# Swaps in a nanobody against an MmpS family protein

The target is the MmpS family transport accessory protein of Nocardia rhamnosiphila.

Target sequence: MVAGIANEGGEDADREVAVSYEVEGTAGEVSITYLGHDLGMARETAAGLPWRRDVLIESFGTMVSLIAVNDGEGGEVTCRILIGGRLVSEQTSTGPYASAGCSGAAGGE

Starting nanobody, numbered sequentially along the chain: QVQLVESGGGLVQAGGSLRLSCAASGSIFSLEWVGWYRQAPGKQREVVATSNSGGRTRYADSVKGRFTISRDNDKNTVDLQMNNLKPEDTADYYCRANVLFSDFIIIDYWGQGTQVTVSS

Predicted structure:
Amino acid sequence: MVAGIANEGGEDADREVAVSYEVEGTAGEVSITYLGHDLGMARETAAGLPWRRDVLIESFGTMVSLIAVNDGEGGEVTCRILIGGRLVSEQTSTGPYASAGCSGAAGGE
Amino acid sequence: QVQLVESGGGLVQAGGSLRLSCAASGSIFSLEWVGWYRQAPGKQREVVATSNSGGRTRYADSVKGRFTISRDNDKNTVDLQMNNLKPEDTADYYCRANVLFSDFIIIDYWGQGTQVTVSS
């Protein structure tokens, strides 16, 4: 059995990169935009926290991004991106209409 | 670096109308969440109108029925139509937006502002 080490060029036995998007905090309602499965931007409004989506990204080295906007009266919003279970980006913002933005490279180190 | 640039401000008589516009100064893919804010002399900046990434609009109570936020997806602009203007609408008006770039990066930007003065 071959370990995934030999697949650093993005042509490993696993054809996709697992990306987890998380948004947490005390904000009551958020608008979230993120890079989805088909390399299309997904948009979710009136989202409650905590929020999580898992996507598979087929394009090695693609930049993935997530932005969360507090559409409510106040509180905190924190975004996170995990790639292969590793945290690669985390940002926190506070207040009405505060934005937290996260980004990282899919499939790279 | 991309900048958001507001236009359309100026001096107007009470009861008049103005249309503010906001556009990016560089190449972008789209504007996602957008909002208009204002700041009057001696006051804190306040939200005037917002449009979330799904297109839902919200307005400050003081401008409901008079102001309308809208987008032009072909031009990647966001406008604020201001009707029946009152002296208390006098302020610097600011655009704010989440800007999506073609490499899938999204960044939150503020504009530099445009002055609106409503004379009685």

All structures and binding effects here are computed predictions, not measurements.

## Trial 1: Gly54Pro

Q: Binder Gly54, in CDR2, grazes target Thr45. Where does Gly54Pro land relative to the starting design?

A: Far below it in predicted binding. No reliable pose emerges, perhaps because this loop needs glycine's small size or backbone freedom.

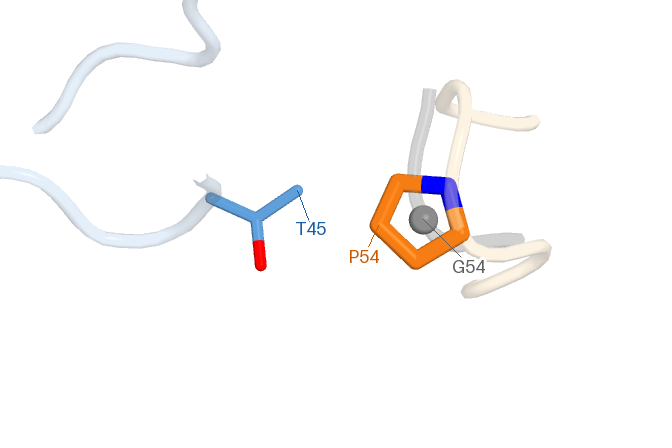
Gly54Pro near target Thr45, with the old residue gray, the new one orange and the target blue. These views use one predicted model apiece and draw its polar contacts as dashes; the text follows the consensus of the predictions, so the two can differ.

## Trial 2: Arg58Met

Q: Binder Arg58, in CDR2, forms a salt bridge with target Glu29 and a hydrogen bond to target Asp71's backbone. Is the Arg58Met variant a stronger binder than the running best?

A: No, it is predicted to be weaker. Methionine makes no lasting contact, probably because it lacks arginine's charge and hydrogen-bond donors.

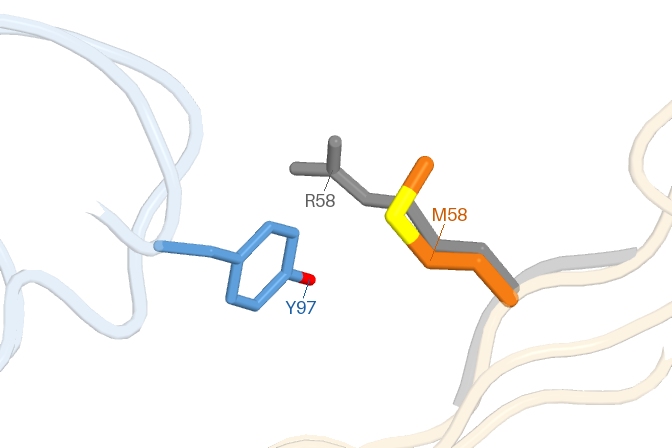
Arg58Met with target Tyr97.

## Trial 3: Trp33Ala

Q: Binder Trp33, in CDR1, rests against target Val69 and Tyr97 and hydrogen-bonds to target Asp71. Could Trp33Ala weaken the interaction?

A: Yes, a large loss is predicted, with no dependable pose. A methyl group presumably replaces neither the ring's broad surface nor its hydrogen bond.

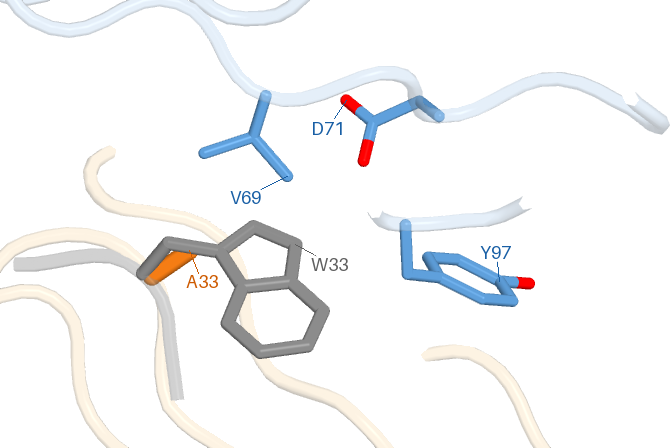
Trp33Ala with target Val69, Asp71 and Tyr97.

## Trial 4: Asp103Asn

Q: Binder Asp103, in CDR3, only brushes target Met63. What's the predicted effect of Asp103Asn on binding?

A: Positive, and the swap joins the running best. Asn103 holds no steady contact itself. Elsewhere, binder Trp33 gains a hydrogen bond to target Asn70's backbone and packing against target Asp71, which also bonds to binder Gly54's backbone. Shedding a negative charge may suit this acidic target, but local contacts do not explain the gain.

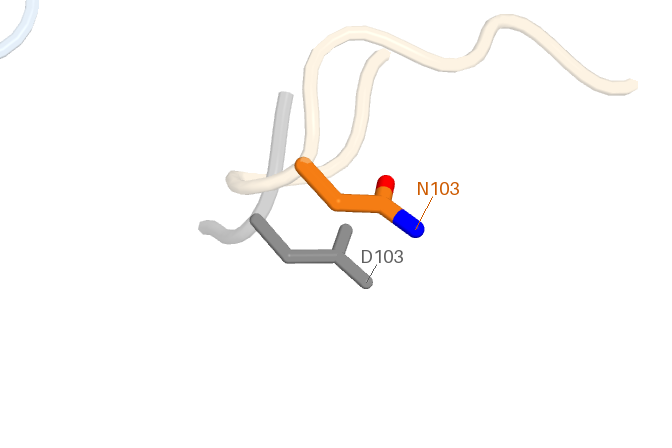
Asp103Asn, with no target residue near enough to draw.

## Trial 5: Phe104Leu

Q: Binder Phe104, in CDR3, lies across target Thr33, Tyr34, Leu35, Met41 and Ser65. Where does Phe104Leu land relative to the running best?

A: Far below it, by prediction. Leucine keeps target Leu35 and Met41 and bonds through its backbone to target Ser65, but loses the others. The pose shifts, bringing binder Val47 and Thr50 onto target Tyr97 and taking binder Phe29 off target Met41. A flat ring probably covers these strands better.

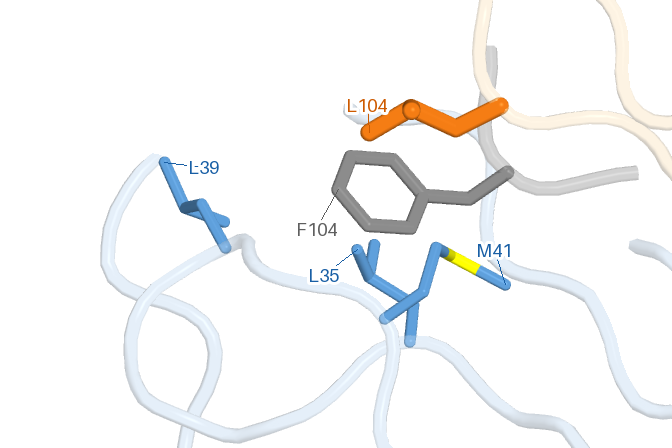
Phe104Leu with target Leu35, Leu39 and Met41.

## Trial 6: Gly54Lys

Q: Binder Gly54 now hydrogen-bonds through its backbone to target Asp71. Does Gly54Lys make a stronger binder than the running best?

A: No, it is modelled as far weaker and finds no convincing pose. As with proline, the loop may lack the room or backbone geometry for a side chain.

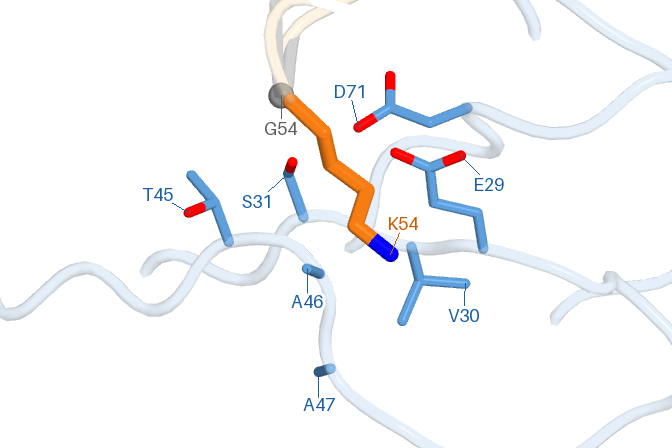
Gly54Lys with target residues including Glu29, Thr45 and Asp71.

## Trial 7: Asn52Thr

Q: Binder Asn52, in CDR2, sits against target Asp71 and hydrogen-bonds to its backbone. Could Asn52Thr weaken the interaction?

A: Yes, predicted binding drops sharply. Threonine keeps the packing without the bond, and binder Trp33 loses its bonds to target Asn70 and Asp71. The shorter, branched side chain probably cannot reach where the amide does.

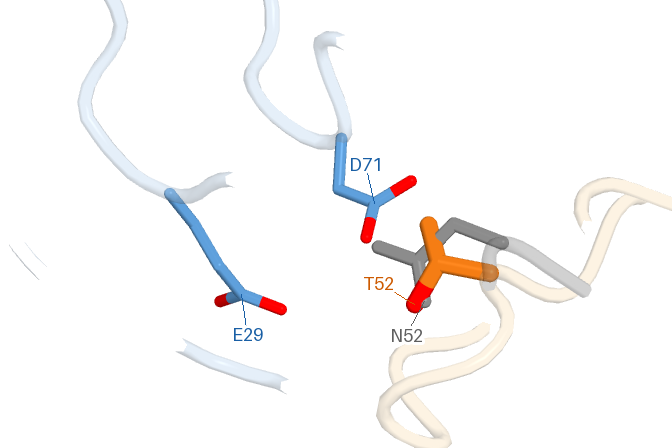
Asn52Thr with target Glu29 and Asp71.

## Trial 8: Trp33Ala

Q: With Asp103Asn in place, binder Trp33 hydrogen-bonds to target Asp71 and Asn70's backbone, and presses on target Asp71 and Tyr97. What's the effect of Trp33Ala on binding now?

A: Strongly negative in the prediction, again without a trustworthy pose. The indole appears to anchor both versions of the interface.

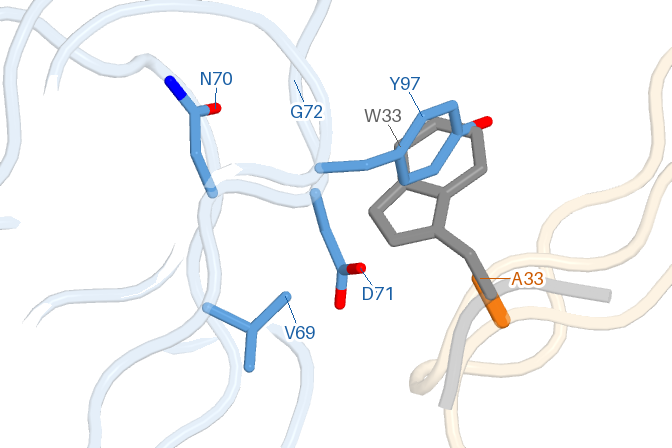
Trp33Ala with target Val69 through Gly72 and Tyr97.

## Trial 9: Ser53His

Q: Binder Ser53, in CDR2, hydrogen-bonds to target Asp71 through both backbone and side chain. Where does Ser53His land relative to the running best?

A: Far below it in computed binding. Histidine leans on target Arg43 instead, and binder Trp33 loses its hydrogen bonds, although binder Thr50 gains one to target Tyr97. A small hydroxyl likely fits beside the aspartate better than a ring.

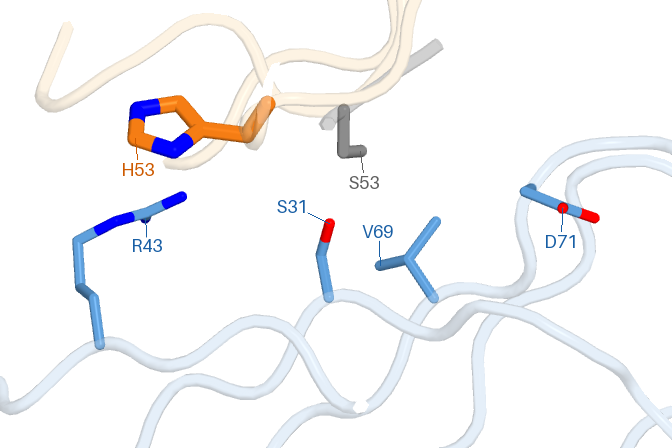
Ser53His with target Ser31, Arg43, Val69 and Asp71.

## Trial 10: Phe101Tyr

Q: Binder Phe101, in CDR3, skims target Met41. Is the Phe101Tyr variant a stronger binder than the running best?

A: No, it is predicted to be much weaker. Tyrosine finds no stable partner. Binder Glu32 leaves target Val69, and binder Trp33 loses contacts with target Asn70 and Asp71. The contacts do not reveal why one hydroxyl has such distant effects.

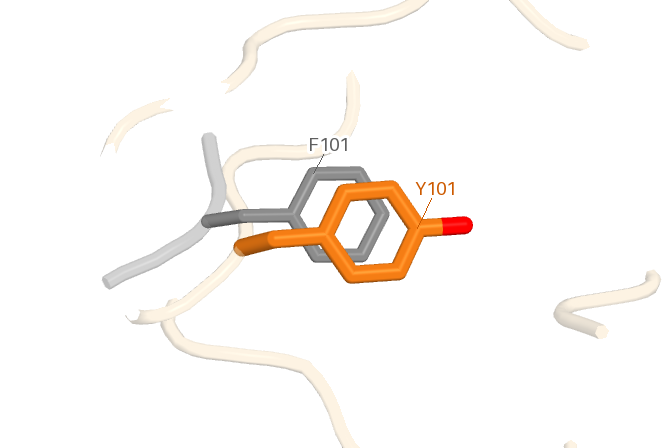
Phe101Tyr, with no target residue within drawing range.

## Trial 11: Trp33Gln

Q: Binder Trp33 still spans target Asn70, Asp71 and Tyr97. Could Trp33Gln weaken the interaction?

A: Yes, weaker binding is expected. Glutamine touches and hydrogen-bonds to target Tyr97 but releases the other two, and binder Gly54 loses its bond to target Asp71. It seems to do part of tryptophan's job, which alanine cannot.

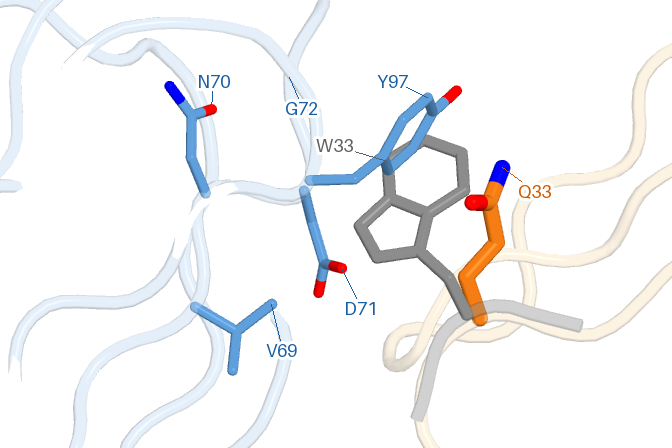
Trp33Gln with target Val69 through Gly72 and Tyr97.

## Trial 12: Arg56Gln

Q: Binder Arg56, in CDR2, forms a salt bridge with target Glu29. What's the predicted effect of Arg56Gln on binding?

A: Negative. Glutamine merely grazes target Thr45, and the pose moves, drawing binder Val47 and Thr50 onto target Tyr97. The lost charge pair probably helps orient CDR2.

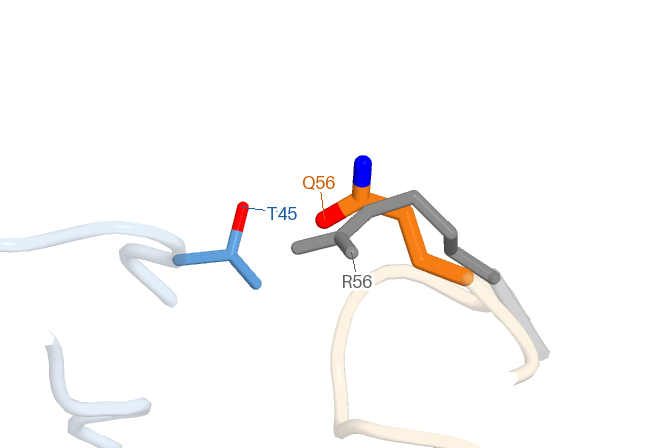
Arg56Gln with target Thr45.

## Trial 13: Ile106Tyr

Q: Binder Ile106, in CDR3, rests on target Ile67. Where does Ile106Tyr land relative to the running best?

A: Above it in predicted binding, so it is carried forward with Asp103Asn. Tyrosine keeps target Ile67, adds target Val69 and Ser99, and hydrogen-bonds to target Tyr97's backbone. Binder Asn98 bonds to that backbone too, and binder Asn52 to target Glu29, while binder Gly54 loses its bond to target Asp71. The ring plausibly covers more of the sheet while its hydroxyl reaches an exposed backbone group.

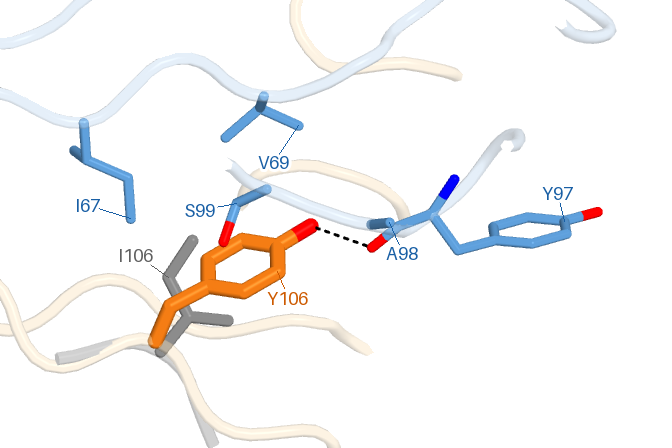
Ile106Tyr with target Ile67, Val69, Tyr97, Ala98 and Ser99.

## Trial 14: Phe104Gly

Q: Binder Phe104 now covers target Ile67 as well as Thr33, Tyr34, Leu35, Met41 and Ser65. Does Phe104Gly bind more strongly than the running best?

A: No, it is computed to be far weaker, with no credible pose. Like the leucine result, this suggests the patch needs a broad side chain.

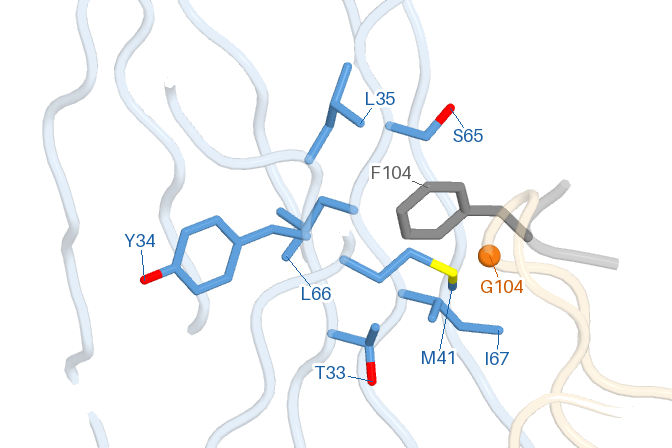
Phe104Gly with target residues including Thr33, Leu35, Met41 and Ile67.

## Trial 15: Phe101Trp

Q: Binder Phe101 still makes only glancing contact with target Met41. Could Phe101Trp weaken the interaction?

A: Yes, it is predicted to. Tryptophan touches that methionine just as lightly, so the contacts leave the loss unexplained.

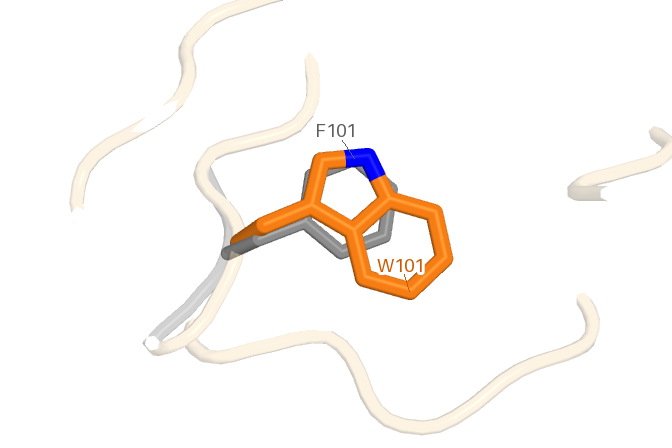
Phe101Trp, with no target residue close enough to show.

## Trial 16: Leu100Phe

Q: Binder Leu100, in CDR3, nestles against target Thr33 and Ile67. What's the effect of Leu100Phe on binding?

A: Strongly negative, as modelled, and the pose becomes uncertain. The larger, rigid ring may not fit the space leucine fills.

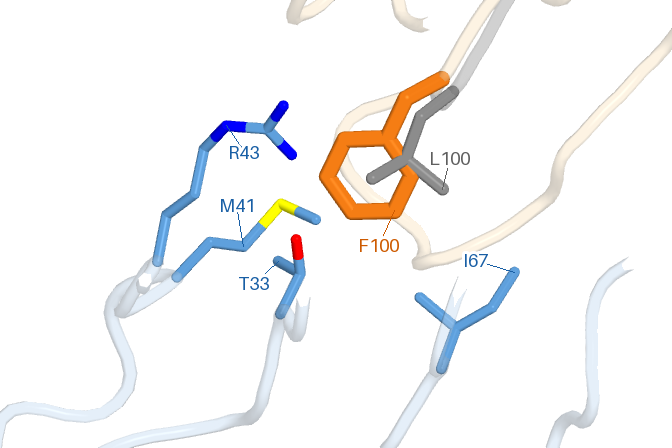
Leu100Phe with target Thr33, Met41, Arg43 and Ile67.

## The final design: Asp103Asn and Ile106Tyr

The overall best carries these two swaps and is predicted to bind far better than the start, with a confidently modelled interface.

Final sequence: QVQLVESGGGLVQAGGSLRLSCAASGSIFSLEWVGWYRQAPGKQREVVATSNSGGRTRYADSVKGRFTISRDNDKNTVDLQMNNLKPEDTADYYCRANVLFSNFIYIDYWGQGTQVTVSS

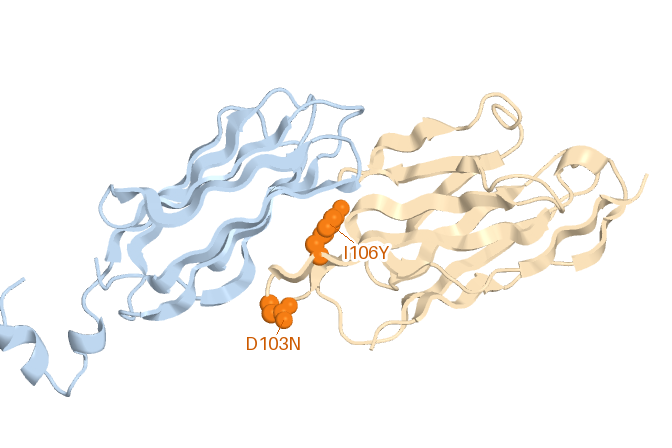
The final complex, with the target pale blue, the binder pale orange and the Asp103Asn and Ile106Tyr side chains as orange spheres.

## What this target wants

Over the target's strands, the predictions favor well-fitted hydrophobic side chains in CDR3: binder Phe104 across target Thr33, Leu35 and Met41, binder Leu100 against target Ile67, and binder Tyr106 adding a hydrogen bond to its packing. They also prefer neutral asparagine to aspartate at binder position 103.

Around target Asp71, they favor binder Trp33, small hydrogen-bonding residues at binder positions 52 and 53, and glycine at 54. Complementary charges complete the final model: binder Arg56, Arg58 and Glu32 pair with target Glu29, Glu73 and Arg43, respectively, though no swap tests Glu32.

On the binder, the predictions argue against shrinking Trp33 or Phe104, neutralizing either CDR2 arginine, replacing Asn52 with threonine, or adding bulk at 53, 54, 100 or even the lightly touching 101.